User: How does an antibody grip a patch where bulky tryptophans, which favor burial, sit beside charged side chains that favor water? The target is the YdaS/YdaT antitoxin of a Stenotrophomonas toxin-antitoxin system.

Target sequence: MDLLTFISDPERKRRLAALTGSSEGYLWQCATGWRNKKPSHTLARKIHLASIEISRSLECEPLSLSAIRPDIWSAEIA

Starting Fv: VH: QVQLQQWGAGLLKPSETLSLTCGVYGESISDYNWSWVRQPPGKRLEWIGEIDDSGDPYYHPSLKSRVTISLDMSKNQFSLNLTSVTAADTAVYFCARLIFTDGPYLDPWGQGTLVTVSS VL: DIQMTQSPSFVSASVGDRVTITCRASQGIRFILAWYQQKPGKAPKLVIYAASKLQSGVPSRFSGSGSGTEFTLTISSLQPEDFATYYCQHLIRRASFGQGTKLEIK

The two are predicted to dock like this:
């Protein structure tokens, strides 16, 4: 599950924006890598935690930290 | 409903500077990103560049040295300057709003301005 | 750069016909594709965004499909106002427009 796939569903996008305090447009820019945009360390953690809450409610796969910022978090150690 | 109206000189000599302005009506320019696109006669649409709501521009690499896109928040307008024009710059020039949600895509567009560079 | 190639370059069709236009990307672009309609002397108008989503105010006879590298625009029953040139577009990092498909009355 990556950020673009996650927010491709309108309800997941709406809830992720609400729970993280970020705009839907900014989340979309991060998801597509527009102008090399990436969520900050703080926002990436908010996205991760919000995705876990959303995944329980909507029965979908959550976003790992390595899926959000692979340059910061490695999936190999986790 | 957002409407874009554009204006500027349409006839230039080689080496002059193309200068176009796009007025934004019905919405604040600070809420979106804004793009310029051109279409040479009989050819495909070509992206020139865009400017974000913070005033940071992004340009096509082939035009980067000659192009400037600017915001004027007080007039709710954005502009295009293209220096040192040649006949290859003859095209219809369009401004457009850049939307990211479920995108990116361009909507709406300005009415277009034919710019002709005479020899 | 990602290149967008449209086919066919021209379609000659009658009112009521079903028309399909194809767009191919030189690299995978997921679903990040828009379709525009342009009439002579006019600015382009958005028809489809995100490969398959219909823009508000566009008739339901227009539909889009595809992902990755292959995309289609379909008009299920052609109307007189649909005769135009259609462009596909991918806009990440640099906008890349297809060369266009001109839809003419037969």
């Amino acid at each position: 599950m990556d950020l673009l796939t996650f927010i491709s569903d309108p309800e997941r996008k709406r809830r992720l924006a609400a729970l993280t305090g970020s705009s839907e447009g900014y989340l979309w820019q991060c998801a597509t890598g527009w102008r090399n945009k990436k969520p900050s360390h703080t926002l990436a953690r908010k996205i991760h935690l919000a995705s876990i809450e959303i995944s329980r409610s909507l029965e979908c796969e959550p976003l790992s930290l390595s899926a959000i910022r692979p340059d910061i978090w490695s999936a190999e150690i986790a | 409903q957002v409407q874009l109206q554009q204006w500027g000189a349409g006839l230039l000599k080689p080496s002059e500077t193309l200068s176009l302005t796009c007025g934004v009506y019905g919405e604040s320019i600070s809420d979106y990103n804004w793009s310029w696109v051109r279409q040479p006669p009989g050819k495909r649409l070509e992206w020139i560049g865009e400017i974000d709501d913070s005033g940071d521009p992004y340009y096509h690499p082939s035009l980067k040295s000659r192009v400037t896109i600017s915001l004027d928040m007080s007039k709710n307008q954005f502009s295009l300057n293209l220096t040192s024009v040649t006949a290859a710059d003859t095209a219809v020039y369009f401004c457009a709003r850049l939307i990211f949600t479920d995108g990116p895509y361009l909507d709406p567009w300005g009415q277009g301005t034919l710019v002709t560079v005479s020899s | 750069d990602i290149q967008m190639t449209q086919s066919p370059s021209f379609v000659s069709a009658s009112v009521g016909d079903r028309v399909t236009i194809t767009c191919r990307a030189s690299q995978g672009i997921r679903f990040i594709l828009a379709w525009y309609q342009q009439k002579p002397g006019k600015a382009p108008k958005l028809v489809i965004y995100a490969a398959s989503k219909l823009q508000s105010g566009v008739p339901s006879r227009f539909s889009g499909s595809g992902s990755g590298t292959e995309f289609t625009l379909t008009i299920s029953s052609l109307q007189p106002e649909d005769f135009a040139t259609y462009y596909c577009q991918h806009l990440i990092r640099r906008a890349s427009f297809g060369q266009g498909t001109k839809l003419e009355i037969k």

Model: It needs nonpolar surface against the rings and polar partners for the charges. All structures and outcomes here are model predictions, so experiments might show something different.

Numbering is sequential along each chain. Binder residues carry VH or VL, and all others are the target's. Initially, CDR-H3 lies against Trp28, Trp34 and Lys13, CDR-H2 and CDR-L3 flank Trp34 and Arg35, and CDR-L1 covers Asp2, Leu4 and Thr5. Each step is compared with the parent, the best design so far, which changes only when a variant beats it.

User: What happens with VH Tyr58 to Gly and VL Arg93 to Pro?

Model: Predicted binding is stronger, and this becomes the parent. The CDR-H2 tyrosine's packing against Arg35 goes, as does the backbone hydrogen bond from VL Arg93 in CDR-L3. However, Arg35 gains a salt bridge to VH Asp52 and a backbone hydrogen bond with VH Asp56. Removing the ring may let it reach these partners, though neither substitution is tested alone.

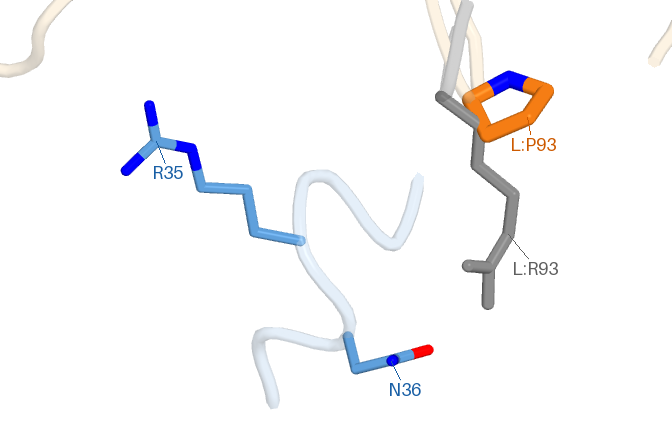
VL Arg93 to Pro near the target's Arg35 and Asn36, with the old side chain gray, the new one orange and target residues blue. Throughout, dashed lines are the polar contacts of just the one model drawn; the text goes by what most predictions agree on, which may be fewer bonds.

User: And VH Asp102 to Gln with VL Ile92 to Glu?

Model: The modelled interface deteriorates sharply. In CDR-H3, neutral glutamine gives up the salt bridge to Lys13. At VL position 92, glutamate keeps the isoleucine's contact with Thr32 but loses Trp34. A carboxylate is plausibly a poor replacement for hydrocarbon beside that ring.

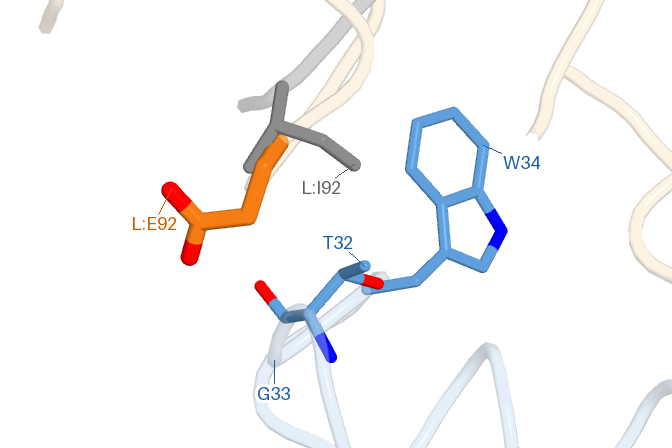
VL Ile92 to Glu beside the target's Thr32, Gly33 and Trp34.

User: What about VH Asp56 to Arg and VH Gly103 to Ser?

Model: This pair underperforms badly in silico. VH Arg56 keeps the backbone hydrogen bond to Arg35 but brings positive charge close to Lys37, where repulsion is likely. In CDR-H3, serine loses the glycine's backbone hydrogen bond to Trp28 and only grazes that residue.

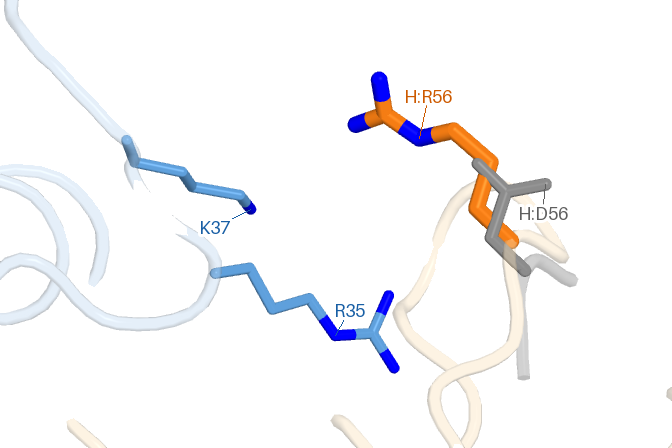
VH Asp56 to Arg with the target's Arg35 and Lys37.

User: How do VH Pro57 to Thr and VH Thr101 to Arg fare?

Model: They are predicted to impair binding. VH position 57 hardly reaches Arg35 either way. VH Arg101 trades the threonine's packing on Lys13 and hydrogen bond to the Gly25 backbone for packing on Glu24 and backbone hydrogen bonds with Lys13 and Trp28. VH Gly103 loses its bond to Trp28, suggesting that the loop settles differently.

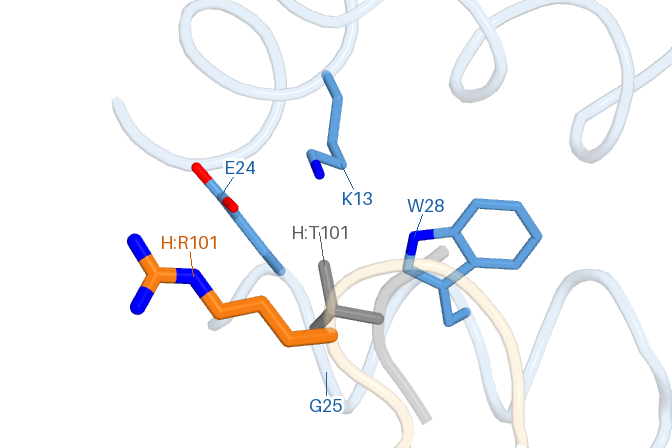
VH Thr101 to Arg among the target's Lys13, Glu24, Gly25 and Trp28.

User: What does VL Arg30 to Ser do alongside VL Leu91 to Phe?

Model: Predicted binding is weaker. The CDR-L1 arginine forms a salt bridge with Asp2, packs against Leu4 and hydrogen-bonds to Thr5, whereas short serine merely brushes Leu4. VL Phe91 meets Trp34 more fully than leucine does, but apparently not enough to compensate.

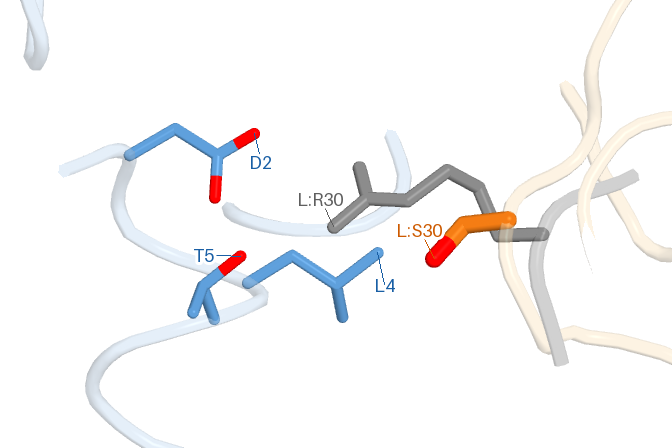
VL Arg30 to Ser facing the target's Asp2, Leu4 and Thr5.

User: Suppose the substitutions are VH Glu50 to Thr and VH Pro57 to Lys?

Model: The variant heavily underperforms in silico. Threonine still lies against Trp34 but cannot replace the glutamate's salt bridge to Arg35. VH Lys57 gains a backbone hydrogen bond there, while VH Asp52 and VH Asp56 lose their links to it. Making CDR-H2 less acidic probably suits this basic patch poorly.

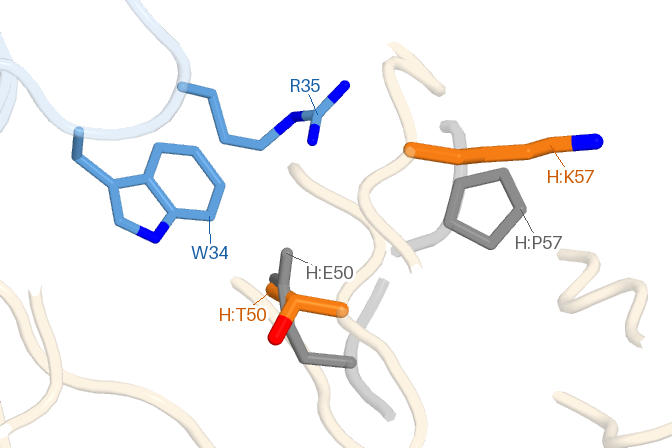
VH Glu50 to Thr and VH Pro57 to Lys near the target's Trp34 and Arg35.

User: And VL Arg30 to Ser with VL Ile32 to Val?

Model: Predicted binding is much weaker. Valine keeps the isoleucine's contact with Thr32 and adds Leu4, but serine again abandons Asp2 and Thr5. CDR-H3 also loses hydrogen bonds to Gly25 and Trp28, so the cost may extend beyond CDR-L1.

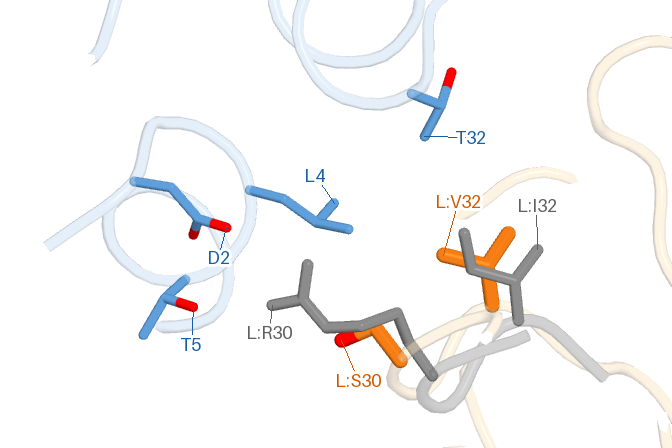
VL Ile32 to Val and VL Arg30 to Ser with the target's Asp2, Leu4, Thr5 and Thr32.

User: What about VL Arg30 to Ile and VL Ile32 to Met?

Model: These are predicted to impair binding severely. No reliable pose emerges, so the new contacts are unknown. Isoleucine cannot supply the arginine's polar bonds to Asp2 and Thr5, a possible cause, but the effect of methionine replacing the side chain against Thr32 cannot be separated out.

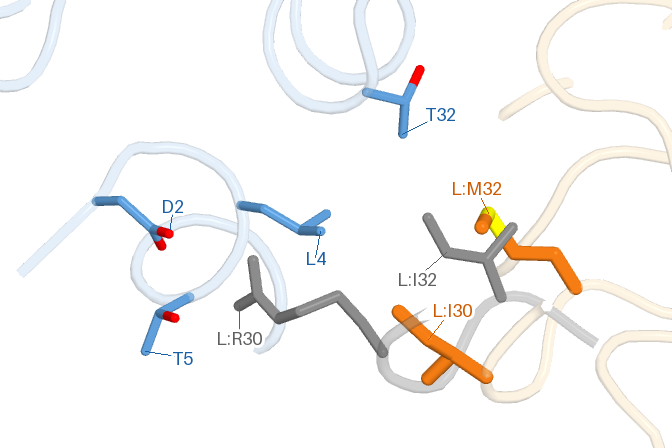
VL Arg30 to Ile and VL Ile32 to Met, shown with the target's Asp2, Leu4, Thr5 and Thr32.

User: How about VH Phe100 to Leu with VH Gly103 to Asp?

Model: The modelled interface deteriorates drastically, leaving the binder's placement uncertain. In the parent, the phenylalanine nestles against Trp28, Gln29 and Trp34, and both positions make backbone hydrogen bonds to Trp28. Leucine may fill that space poorly, and aspartate may put an unwelcome charge beside the ring.

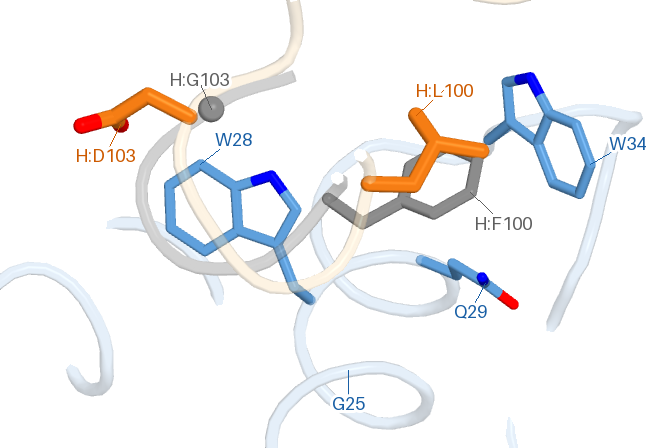
VH Phe100 to Leu and VH Gly103 to Asp, shown with the target's Gly25, Trp28, Gln29 and Trp34.

User: What follows from VH Ile99 to Asn and VH Thr101 to Ser?

Model: The pair underperforms in silico. VH position 99 has no lasting target contact before or after. Like arginine earlier, VH Ser101 makes backbone hydrogen bonds with Lys13 and Trp28, while the threonine's contacts and the VH Gly103 bond vanish. Either substitution could be reshaping CDR-H3.

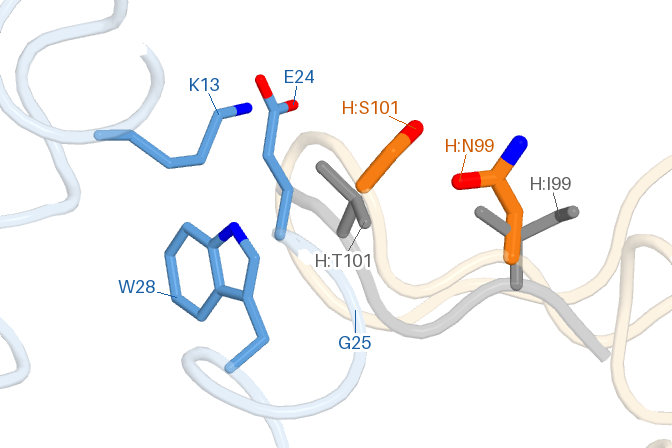
VH Thr101 to Ser and VH Ile99 to Asn near the target's Lys13, Glu24, Gly25 and Trp28.

User: And VL Pro93 to Arg with VL Arg94 to Asn?

Model: Together they are predicted to improve binding, and both carry forward. Where proline only skims Trp34, the restored arginine packs against Gly33 and forms backbone-to-backbone hydrogen bonds with Thr32 and Arg35. Proline lacks an amide hydrogen, which may limit such pairing. VL Asn94 just brushes Trp34, replacing a residue with no steady contact.

Elsewhere, framework VH Trp47 meets Trp34 and VH Asp52 forms a salt bridge with Lys37. The VH Thr101 and VH Gly103 contacts lost in the previous step disappear here too, so their loss alone need not be costly.

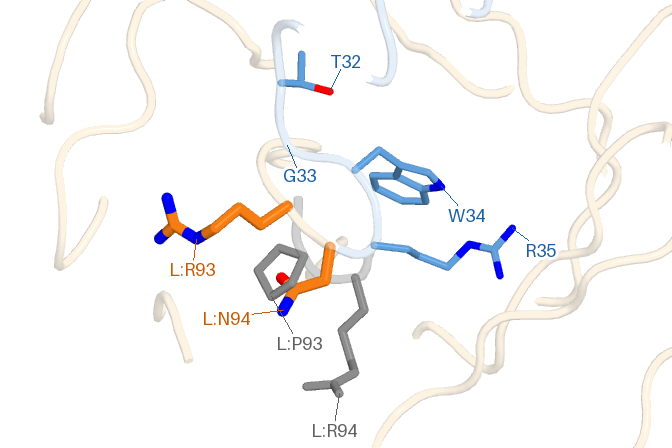
VL Pro93 to Arg and VL Arg94 to Asn along the target's Thr32, Gly33, Trp34 and Arg35.

User: What about VH Leu98 to Val and VL Arg30 to Ile?

Model: Predicted binding is far weaker, with no dependable pose. The CDR-H3 leucine rests against Trp34, which shorter valine might not reach. Still, every variant lacking VL Arg30 has fallen behind, pointing to its bonds with Asp2 and Thr5 as a likely factor.

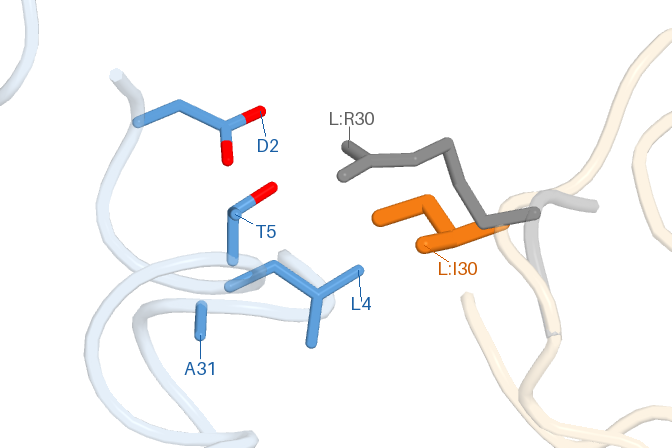
VL Arg30 to Ile, with the variant laid onto the earlier design's pose, near the target's Asp2, Leu4, Thr5 and Ala31.

User: How do VH Gly103 to Leu and VL Ile32 to Leu compare?

Model: They underperform by a wide margin in silico. VH Leu103 packs against Trp28, which glycine scarcely touches in this parent. But VL Leu32 keeps only Thr32, losing Leu4, while VH Thr101 lets go of Glu24 and Trp28, and VL Ile92 of Thr32. The new shapes may displace their neighbors, though the contacts do not settle the cause.

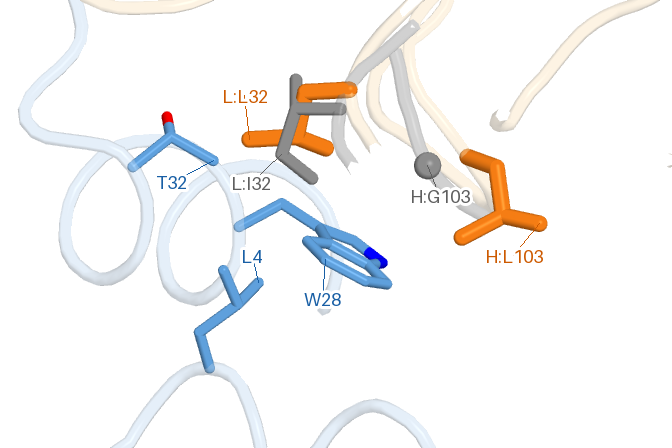
VL Ile32 to Leu and VH Gly103 to Leu with the target's Leu4, Trp28 and Thr32.

User: And VH Asp56 to His with VL Phe31 to Gly?

Model: The modelled interface deteriorates greatly. Histidine retains the backbone hydrogen bond to Arg35 but loses the salt bridge that aspartate makes in this parent. Glycine removes the CDR-L1 ring that covers Leu4 and Trp28, probably leaving a nonpolar gap.

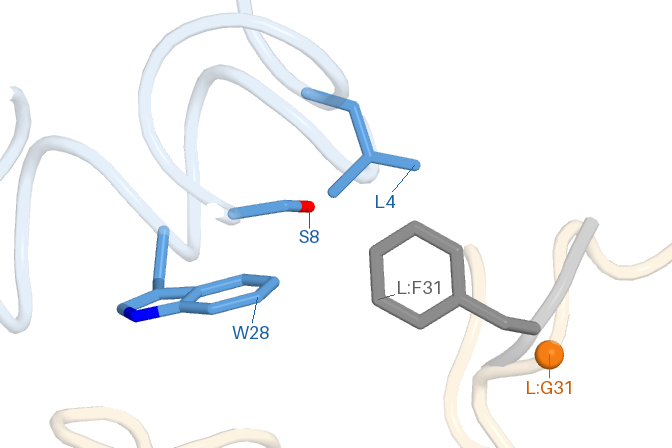
VL Phe31 to Gly by the target's Leu4, Ser8 and Trp28.

User: What happens with VH Asp102 to Arg and VH Gly103 to Pro?

Model: This variant outperforms the parent in silico and replaces it. The salt bridge to Lys13 is lost, and arginine only grazes Lys13 and Trp28. Proline, however, packs against Trp28, and VH Pro104 shifts from Trp28 to Thr32. Since VH Leu103 also reaches Trp28, contact alone seems insufficient. Proline may additionally hold the loop in a suitable shape, though its effect is not isolated.

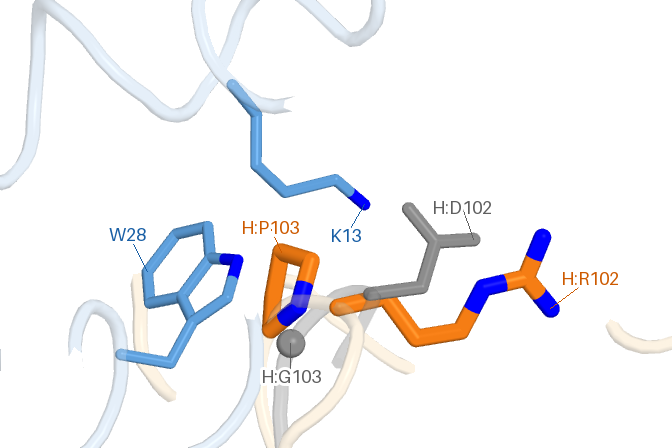
VH Asp102 to Arg and VH Gly103 to Pro beside the target's Lys13 and Trp28.

User: What about VH Glu50 to Gly and VH Arg102 to Gln?

Model: Predicted binding is weaker. Glycine forfeits the glutamate's hydrogen bond and packing with Trp34, plus its salt bridge to Arg35. VH position 102 remains marginal to Lys13 and Trp28, so the missing glutamate is the likelier explanation.

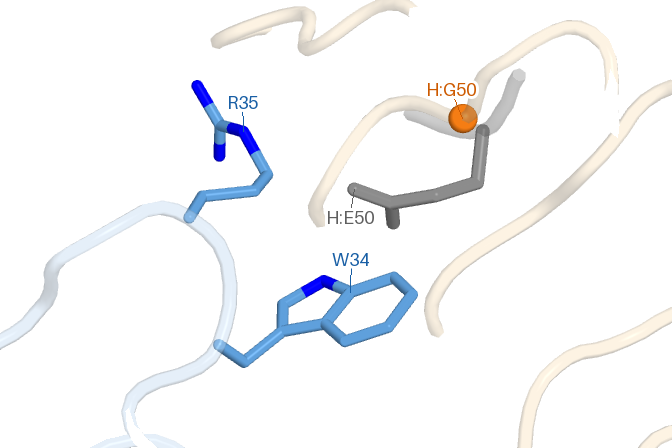
VH Glu50 to Gly next to the target's Trp34 and Arg35.

User: And VH Asp56 to Leu with VH Gly58 to Asn?

Model: The modelled interface deteriorates. Asparagine adds packing against Arg35, and leucine preserves the backbone hydrogen bond. Yet the VH Asp56 salt bridge to Arg35 disappears, as does that from VH Asp52 to Lys37. Extra packing appears not to make up for lost charge pairing.

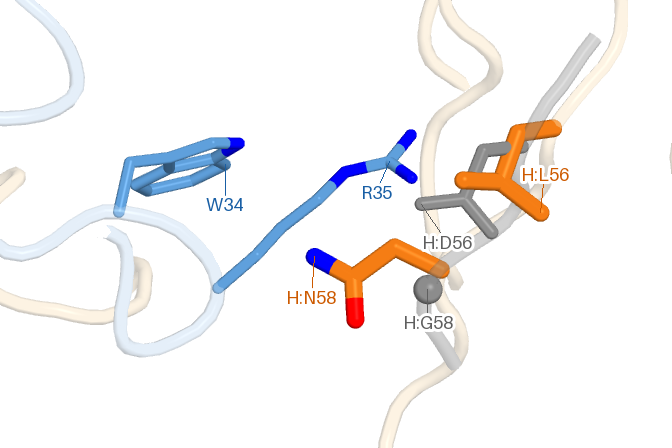
VH Asp56 to Leu and VH Gly58 to Asn near the target's Trp34 and Arg35.

User: How do VH Gly58 to Glu and VL Arg93 to Thr fare?

Model: They are predicted to impair binding substantially. Glutamate lies against Arg35, which glycine hardly touches, but forms no salt bridge. Threonine keeps the backbone pairing with Arg35 while losing Thr32 and Gly33. VH Phe100 also slips off Trp28, and VH Pro104 off Thr32, suggesting a wider loosening.

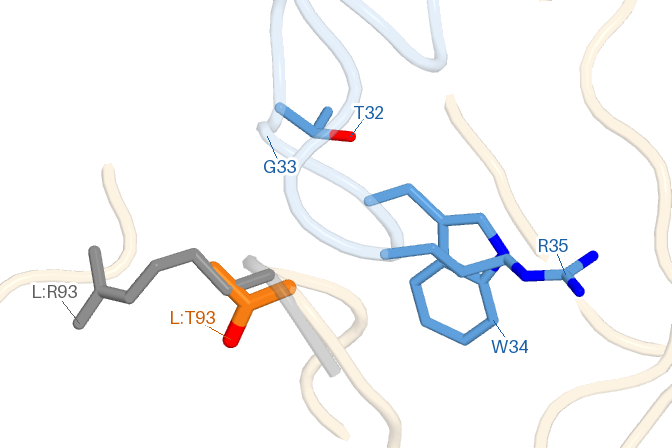
VL Arg93 to Thr along the target's Thr32, Gly33, Trp34 and Arg35.

User: Which design is best overall?

Model: The one carrying VH Tyr58 to Gly, VH Asp102 to Arg, VH Gly103 to Pro and VL Arg94 to Asn. Its predicted binding is far stronger than the starting design's, and its interface is modelled with confidence.

Final Fv: VH: QVQLQQWGAGLLKPSETLSLTCGVYGESISDYNWSWVRQPPGKRLEWIGEIDDSGDPGYHPSLKSRVTISLDMSKNQFSLNLTSVTAADTAVYFCARLIFTRPPYLDPWGQGTLVTVSS VL: DIQMTQSPSFVSASVGDRVTITCRASQGIRFILAWYQQKPGKAPKLVIYAASKLQSGVPSRFSGSGSGTEFTLTISSLQPEDFATYYCQHLIRNASFGQGTKLEIK

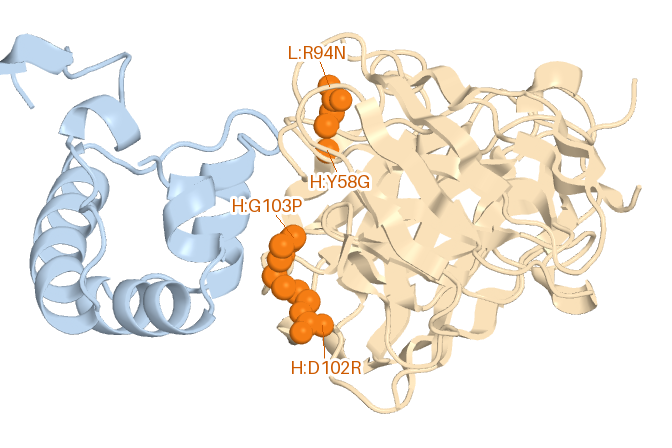
The whole final complex, with the target pale blue, the binder pale orange and side chains that differ from the start as orange spheres.

User: What does this target want from a binder?

Model: The predictions favor close nonpolar packing around its tryptophans, with complementary charges on either side. Aromatic VH Phe100 spans Trp28 and Trp34. VH Pro103 and VL Phe31 help cover Trp28, while VH Trp47, VH Leu98 and VL Ala95 surround Trp34. Isoleucines suit VL positions 32 and 92 against Thr32.

The basic patch at Arg35 and Lys37 favors acidic VH Glu50, VH Asp52 and VH Asp56, with glycine leaving room at VH position 58. VL Arg93 pairs with the target's backbone, and VL Arg30 supplies the length and charge to engage Asp2, Leu4 and Thr5. The salt bridge to Lys13 appears dispensable, at least with VH Pro103 present.

Because the substitutions come in pairs, these preferences are inferences. The predictions argue against stripping acids from CDR-H2 or adding positive charge there, replacing VL Arg30, shrinking the phenylalanines, and placing carboxylates at VL position 92 or VH position 103 beside the tryptophans.